# Side-chain changes in a minibinder against a Weeksellaceae carboxypeptidase-like regulatory domain-containing protein

Target sequence: MKIKFIFFSLLLFSFANSQIISGKIISKENNQVIPYARIGIENENRGALTDENGNYSIDLSNIDTSKKIIVQLGGYLSFEQIVKDFINSNNHTIILKEKVNEIAELKISPKTFESKNIGVKSKAKKMLYGFSSNGSNQAVYREFAIPFSNKKRLKIEKIHLNIAKFKTDKPIVLNFNVYSNKNKQPAESILLENLTTEITEDKIIDGTFTFDLNNYSVWVDKEDFYVSVQVMSGFKGDFGFSAALLRTVFERTFYSNWEKITAGSPAINIDVRIEKEKRPAT

Starting binder sequence: MLKLLAKFKSRFNPDQEIYIELDEDKDELTVKSDDPNGNSSYMSVTSPEDIKIFLKELLKLLK

The two are predicted to dock like this:
Amino acid sequence: MKIKFIFFSLLLFSFANSQIISGKIISKENNQVIPYARIGIENENRGALTDENGNYSIDLSNIDTSKKIIVQLGGYLSFEQIVKDFINSNNHTIILKEKVNEIAELKISPKTFESKNIGVKSKAKKMLYGFSSNGSNQAVYREFAIPFSNKKRLKIEKIHLNIAKFKTDKPIVLNFNVYSNKNKQPAESILLENLTTEITEDKIIDGTFTFDLNNYSVWVDKEDFYVSVQVMSGFKGDFGFSAALLRTVFERTFYSNWEKITAGSPAINIDVRIEKEKRPAT
Amino acid sequence: MLKLLAKFKSRFNPDQEIYIELDEDKDELTVKSDDPNGNSSYMSVTSPEDIKIFLKELLKLLK
Repeated sequence: MKIKFIFFSLLLFSFANSQIISGKIISKENNQVIPYARIGIENENRGALTDENGNYSIDLSNIDTSKKIIVQLGGYLSFEQIVKDFINSNNHTIILKEKVNEIAELKISPKTFESKNIGVKSKAKKMLYGFSSNGSNQAVYREFAIPFSNKKRLKIEKIHLNIAKFKTDKPIVLNFNVYSNKNKQPAESILLENLTTEITEDKIIDGTFTFDLNNYSVWVDKEDFYVSVQVMSGFKGDFGFSAALLRTVFERTFYSNWEKITAGSPAINIDVRIEKEKRPAT
Repeated sequence: MLKLLAKFKSRFNPDQEIYIELDEDKDELTVKSDDPNGNSSYMSVTSPEDIKIFLKELLKLLK
């Protein structure tokens, strides 16, 4: 009886106002729409993704409106606004500003480099991280970030993602990110470019999808870092990464706190060029 | 044959339900999280040996 009375009282107050906000995300520099961007509430499992036309629809009902609404995308300055102010705005177009591309490294640096492949290299089909969907455009998939121990300056030349399953009705849009380390978890994005790409079945060669960063400039300083992947588009069917047992991954949904998982990690591995230290001249 | 072994709410997100399923024909354990819109995220592990390793590590996460 007491439990039923509590549920009845909750039903009476469930008619709180809906706060569904729709808009676009656009680039300030060229006024183009920004598709497949993540919008969300700080430290909450609440948000939305922009579609192929840069449109979003976010449910802001029953949240702490003193928190910030956030958009973070590689190559752009973060957008942040207090939710209360965002709801009360006459215009819900979110404008992202490009990061200033700093050319602070020495132009002429006679450095030597070592090429390596590092990360999680499993091609297993019998252990996987999978995603099933019925076609929802608001499908939300977790962001997976794997850790890399690092003490050298390096350039990321390729990101490899090993695929266990690809049975979808259409191509999948992926976003990759690279984060600095703080307190042994992913912190700030270090990207100066937007690493969004489309995966199709014909691009999976021997179970691996490769994003070639030849036309990008993704440098990591002498620090530990994280490489992440997220599915940014809806689809019908089943898609999955190969995984490795007993490897660490960090997960989040939207801008929720990172959760550390040690049972297994998706197979993200990268080709890097590692800057070698020169011996002093004698 | 697919068997549901457990169903419970996520401790970290109480709006999500967690399912643990065993496909006896494939020796495949699946831990999945469903949303109300019919989307799922999951991990699957095949073979009895690998399932044991996976479950042991999951038990550590409950501490």

The target is a carboxypeptidase-like regulatory domain-containing protein from Weeksellaceae, and the binder has 63 residues. All structures and outcomes here are computational predictions, untested by experiment.

The site has two main parts. Strand 4 of the binder pairs with an exposed target strand, with backbone hydrogen bonds from binder S40, Y42 and S44 to target S132, G130 and L128, continued by binder T46 to target K126. Alongside it, the binder's helix lays D50, I53, F54, E57 and L58 against a largely nonpolar patch formed by target L245, L246, T262 and A263. Each step is compared with the current lead, initially the starting design.

## The paired strand and its neighbors

Step 1, T46->D, is predicted to weaken binding. In the loop after strand 4, T46 packs against target K126 and hydrogen bonds to its backbone. With aspartate, the binder cannot be placed reliably. An acid near a lysine might look attractive, but a carboxylate cannot donate a hydrogen bond as the threonine hydroxyl does, which may contribute to the loss.

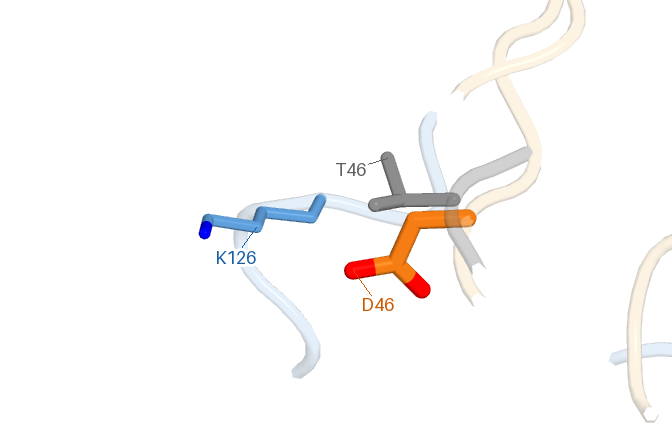
T46->D beside target K126, with the old side chain in gray, the new one in orange and target residues in blue, as in all the close-ups. In every panel, a dashed line is a polar contact in that particular model; only those that persist from model to model count as bonds in the text.

Step 2, S41->Y, leaves predicted binding essentially unchanged. The serine on strand 4 only grazes target G130 and F131, whereas tyrosine packs against Y129, F131, R142 and F144 and hydrogen bonds to E251. There is evidently room for a ring, but the added contacts bring no clear benefit, and S41 stays.

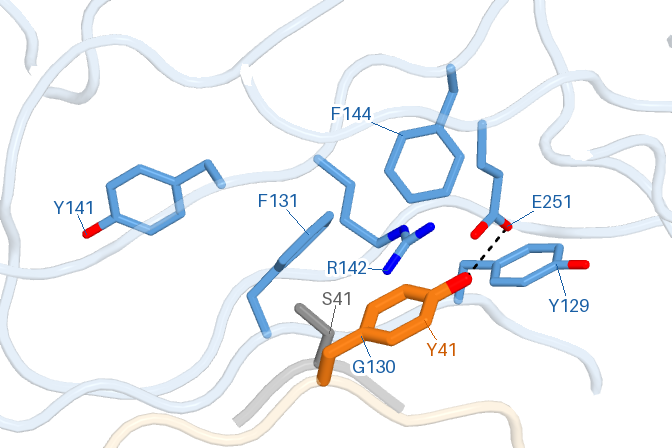
S41->Y among target Y129, F131, R142, F144 and E251.

Step 3, E57->P, is predicted to bind about as well as the current lead. In the helix, E57 packs against target L246, T262 and A263 and hydrogen bonds to T262. Proline keeps L246 and A263 but gives up T262, while binder N39 gains a hydrogen bond to the backbone of target N134. Proline usually disturbs a helix, so the tolerance is surprising, and it suggests that the bond to T262 is dispensable. The change is not kept.

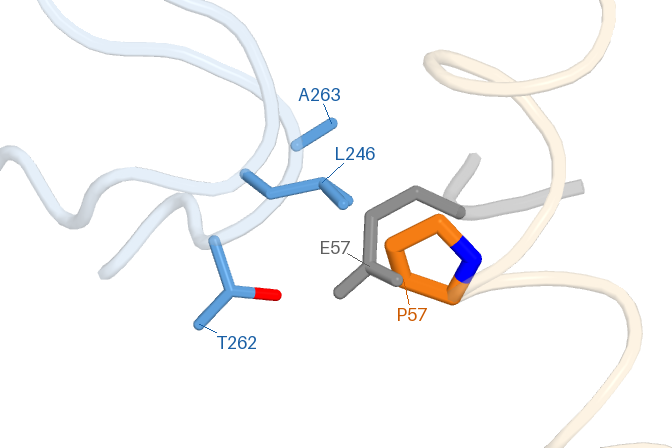
E57->P next to target L246, T262 and A263.

Step 4, S33->A, makes no real difference to predicted affinity. S33, on strand 3, lies just within reach of target R142, and alanine makes no lasting contact. Elsewhere, binder N39 bonds to the target N134 backbone and binder S41 packs against target F131. The hydroxyl at 33 appears to contribute little, and the current lead stands.

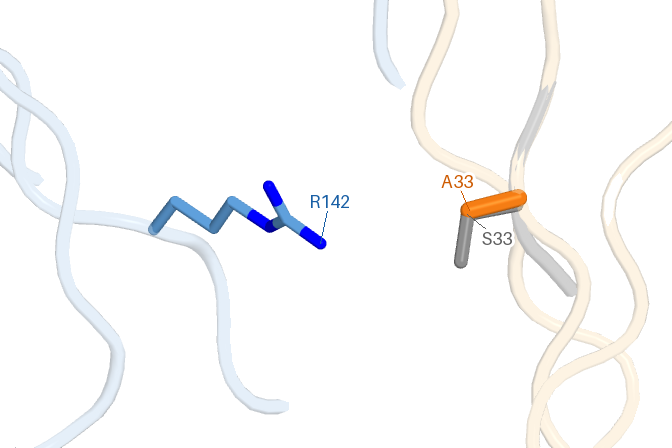
S33->A near target R142.

In step 5, F12->H/Y42->S/M43->L, predicted affinity decreases sharply. In the current lead, loop residue F12 rests on target E259. Y42 covers target L128, G130 and F131 and hydrogen bonds to D238, while M43, on the opposite face of the strand, meets target Y129 and G264. The variant has no dependable binding mode. Removing the ring at 42 is a plausible cause, but its effect cannot be separated from the other two changes.

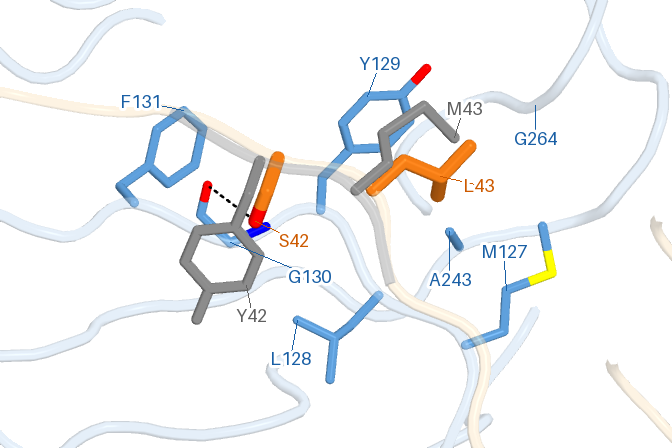
Y42->S and M43->L along target M127 to F131, with A243 and G264.

Step 6, E57->L, comes out behind in the prediction. The glutamate's contacts with target L246, T262 and A263 give way to an uncertain placement of the whole binder. Leucine would seem to suit this nonpolar patch, and losing the T262 hydrogen bond is not a sufficient explanation, since proline also lacks it. The contacts leave this result unexplained.

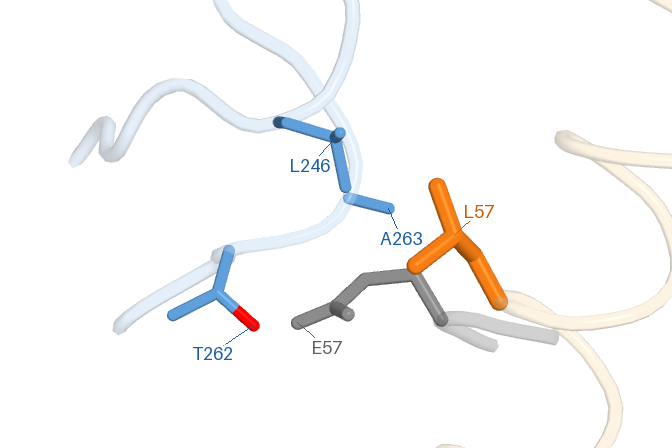
E57->L with target L246, T262 and A263.

Step 7, S33->T/Y42->P/I53->M, is predicted to bind far worse. No reliable complex emerges. S33 is peripheral, but I53 packs against target L245 and L246, and Y42 sits in the middle of the strand pairing. Proline at 42 removes both the ring and the backbone NH available for pairing with target G130. That makes it the likeliest culprit, although it is not tested alone.

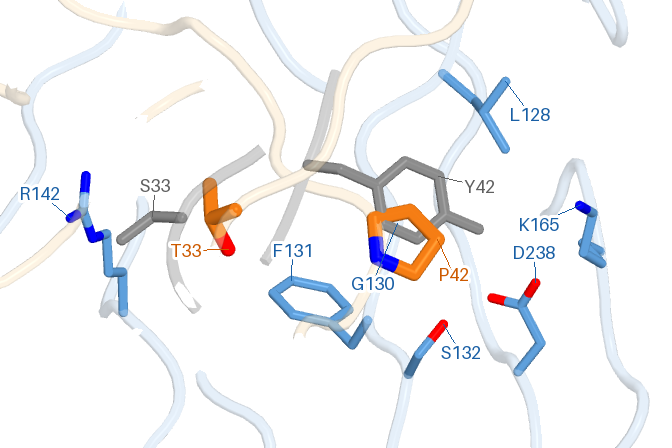
Y42->P and S33->T, with the variant laid onto the earlier design's pose, near target L128, G130, F131, R142 and D238.

With step 8, F12->L/N13->D/Y42->F, predicted binding is reduced. The loop changes replace the ring resting on target E259 and put a charge at binder 13, which only brushes target N45. Phenylalanine at 42 retains a ring but lacks the hydroxyl that can bond to target D238. The binder's position becomes uncertain, and any of the three changes could be responsible.

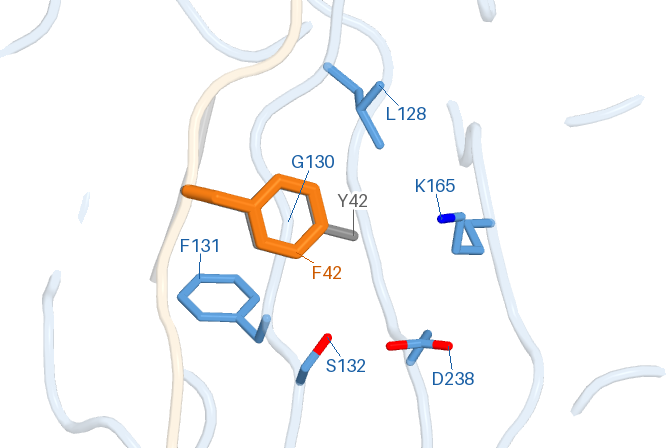
Y42->F near target L128, G130, F131 and D238.

## Strand 4 side chains and surrounding positions

Step 9, Y42->W, is predicted to strengthen binding. Tryptophan preserves the backbone pairing with target G130 and the packing on L128, G130 and F131. It adds Y129 and hydrogen bonds to S132 instead of D238. Glycine has no side chain, so G130 probably leaves a shallow space that the broad indole covers well.

The rest of the interface adjusts. Binder S41 and F54 now pack against target F131 and M127, respectively, while S44 stops packing on target L128 and T46 loses one hydrogen bond to the target K126 backbone. W42 is carried forward.

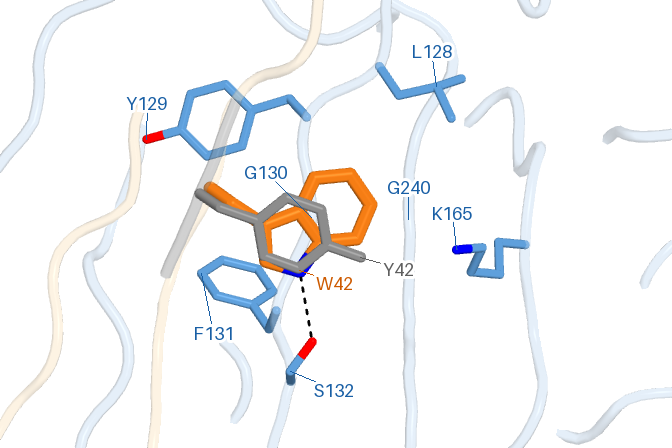
Y42->W over target L128, Y129, G130, F131 and S132.

Step 10, M43->Y, comes out ahead in the prediction. Like methionine, tyrosine packs against target Y129 and G264, but it also reaches M127 and hydrogen bonds to the G264 backbone. Binder S41 gains a hydrogen bond to target R142. A long, rigid side chain with a polar tip seems suited to bridging the target's paired strand and the segment around G264. Y43 joins W42 in the current lead.

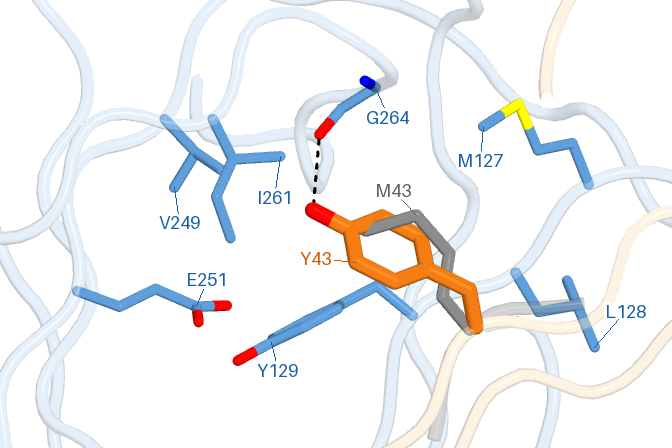
M43->Y among target M127, Y129, I261 and G264.

After step 11, S33->R, predicted binding is effectively unchanged. In the current lead, S33 hydrogen bonds to target R142. Arginine forms a salt bridge with target E251 but also lies against R142, bringing two positive charges together. Attraction and repulsion may roughly cancel, and the serine is retained.

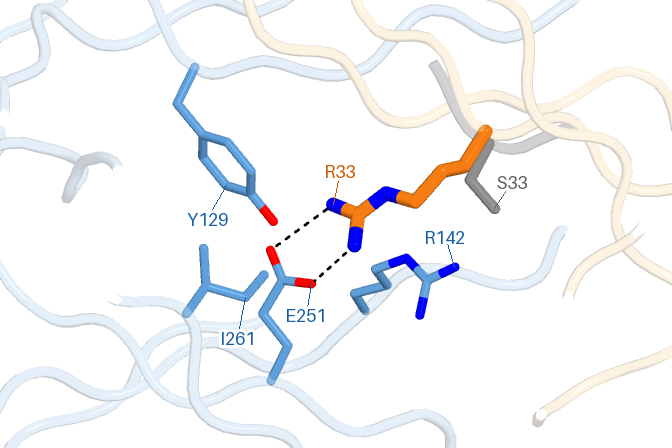
S33->R near target R142 and E251.

Step 12, L2->E/L22->Y/E57->Q, is predicted to bind worse. Positions 2 and 22, on strands 1 and 2, make no sustained target contact before or after. Q57 reproduces the glutamate's packing on target L246, T262 and A263 and its hydrogen bond to T262. These contacts do not account for the decline. Replacing the two leucines may disturb the binder's own fold, but that is not isolated here.

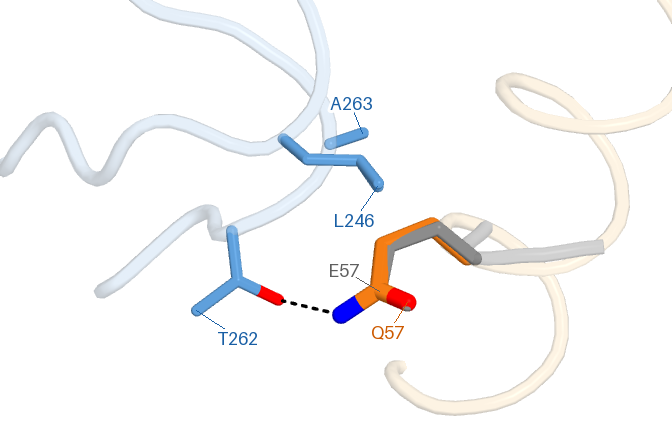
E57->Q beside target L246, T262 and A263.

Step 13, Y43->I, greatly reduces predicted binding. Isoleucine keeps only the packing on target Y129, losing M127, G264 and the hydrogen bond to the G264 backbone. The contact of binder F12 with target E259 and the bond from S41 to target R142 also disappear. New contacts from binder N37 to target N134 and from W42 to target K165 do not compensate.

Both methionine and tyrosine extend to target G264, so the short, branched isoleucine probably lacks the necessary reach. Y43 remains.

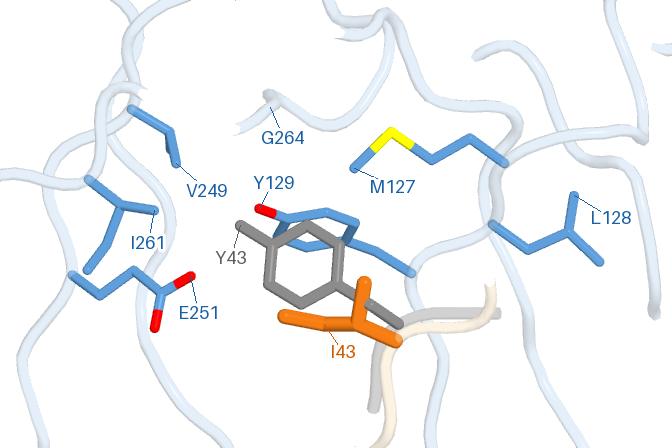
Y43->I with target M127, Y129, I261 and G264.

## The helix, loops and termini

In step 14, E57->Q/L58->Y/L61->D, predicted affinity increases. All three positions lie in the helix. Q57 keeps the hydrogen bond to target T262 and the packing on L246 and A263, though it no longer packs on T262. Y58 extends the leucine's contact with target A263 to include I261. L61 only packs against target I261, whereas D61 also packs on T262 and hydrogen bonds to its side chain and to the backbone of T262 and A263.

Binder Y43 additionally reaches target I261. Lost contacts include binder G38 with the target N134 backbone, S41 with target R142 and V45 with target M127. A carboxylate is a good acceptor for exposed backbone NH groups, so D61 may anchor this target loop while Y58 adds nonpolar coverage. No change can be credited individually, and all three enter the current lead.

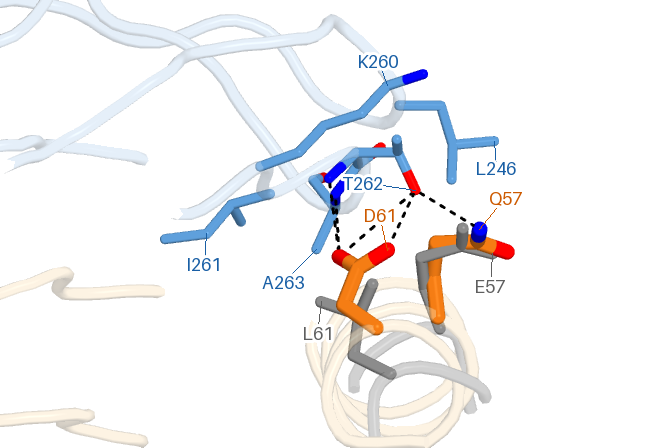
E57->Q and L61->D against target L246, I261, T262 and A263.

Step 15, N37->G/S41->V/T46->E, falls far behind in the prediction. In the current lead, loop residue N37 skims target N134, S136 and Q138, S41 packs on target F131, and T46 again has both its pairing and its additional hydrogen bond with the target K126 backbone. The variant settles into no trustworthy arrangement. The acid at 46 echoes step 1, but a more flexible loop at 37 or branching at 41 could also contribute.

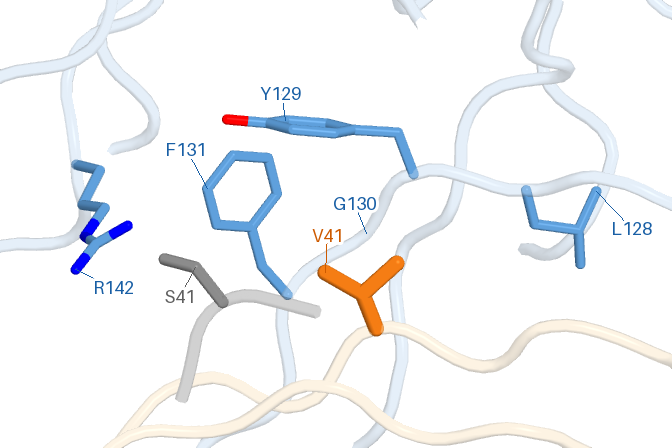
S41->V, with the variant laid onto the earlier design's pose, near target Y129, G130, F131 and R142.

Step 16, K63->Q, has no appreciable effect on predicted binding. Neither side chain at the binder's C-terminus holds a contact with the target, so removing this charge probably matters little to the interface. K63 stays.

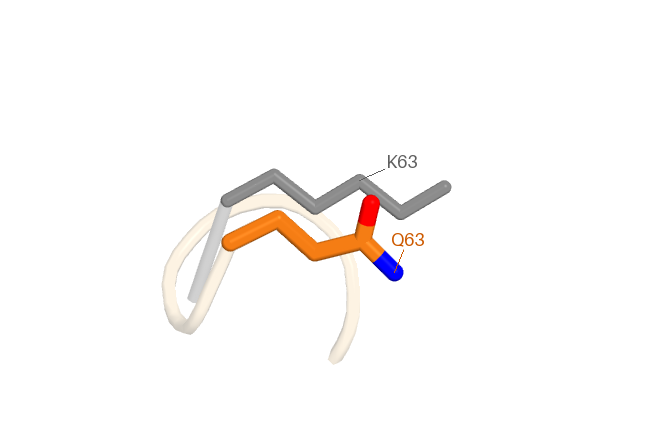
K63->Q, with no target residue close enough to be drawn.

Step 17, M1->G/L5->I/T46->E, is predicted to weaken binding severely. M1, at the N-terminus, and L5, on strand 1, have no persistent target contacts, leaving T46 as the only interface residue changed. Again the binder cannot be positioned with confidence. Every variant with an acid at 46 fares worse, which points to that position, although glutamate is never tested alone and L5->I could affect the fold.

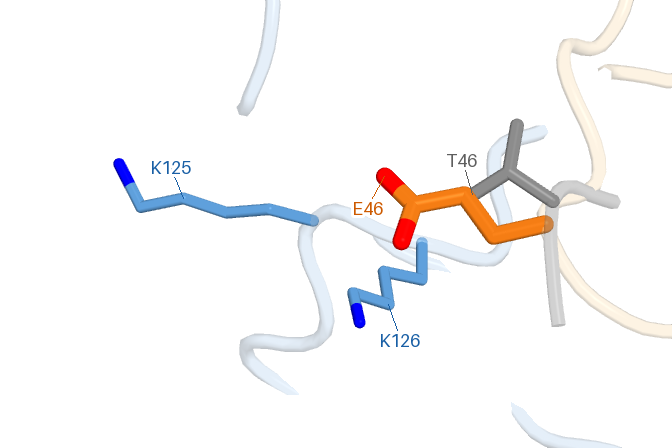
T46->E, with the variant laid onto the earlier design's pose, beside target K125 and K126.

## What the target favors

The best design overall comes from step 14 and carries Y42->W/M43->Y/E57->Q/L58->Y/L61->D. It is predicted to bind far better than the starting design, with a confidently modelled interface.

Final binder sequence: MLKLLAKFKSRFNPDQEIYIELDEDKDELTVKSDDPNGNSSWYSVTSPEDIKIFLKQYLKDLK

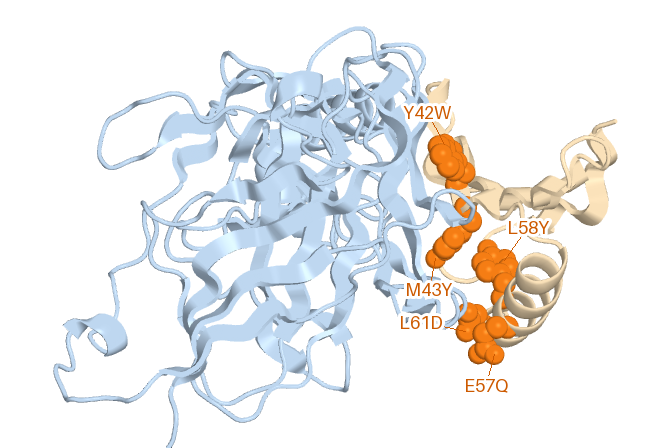
The whole final complex, with the target in pale blue, the binder in pale orange and side chains that differ from the start as orange spheres.

The predictions favor a binder that pairs its backbone with target K126 to S132 and carries a large aromatic on each face of that strand. Position 42 does best with tryptophan, covering target L128 to F131 and hydrogen bonding to S132. Position 43 does best with tyrosine, which reaches the target G264 backbone. Both preferences rest on single changes.

In the helix, the favored design keeps nonpolar I53 and F54 against the patch around target L245. It combines polar Q57, aromatic Y58 and a hydrogen-bond acceptor, D61, along target I261 to A263, a set supported only as a group. The changes tried singly at 33, 41 and 63 offer no predicted gain, even when they add contacts.

The predictions argue against an acid in place of T46, isoleucine at 43 and leucine at 57. With less certainty, because other changes accompany them, they also discourage serine or proline at 42.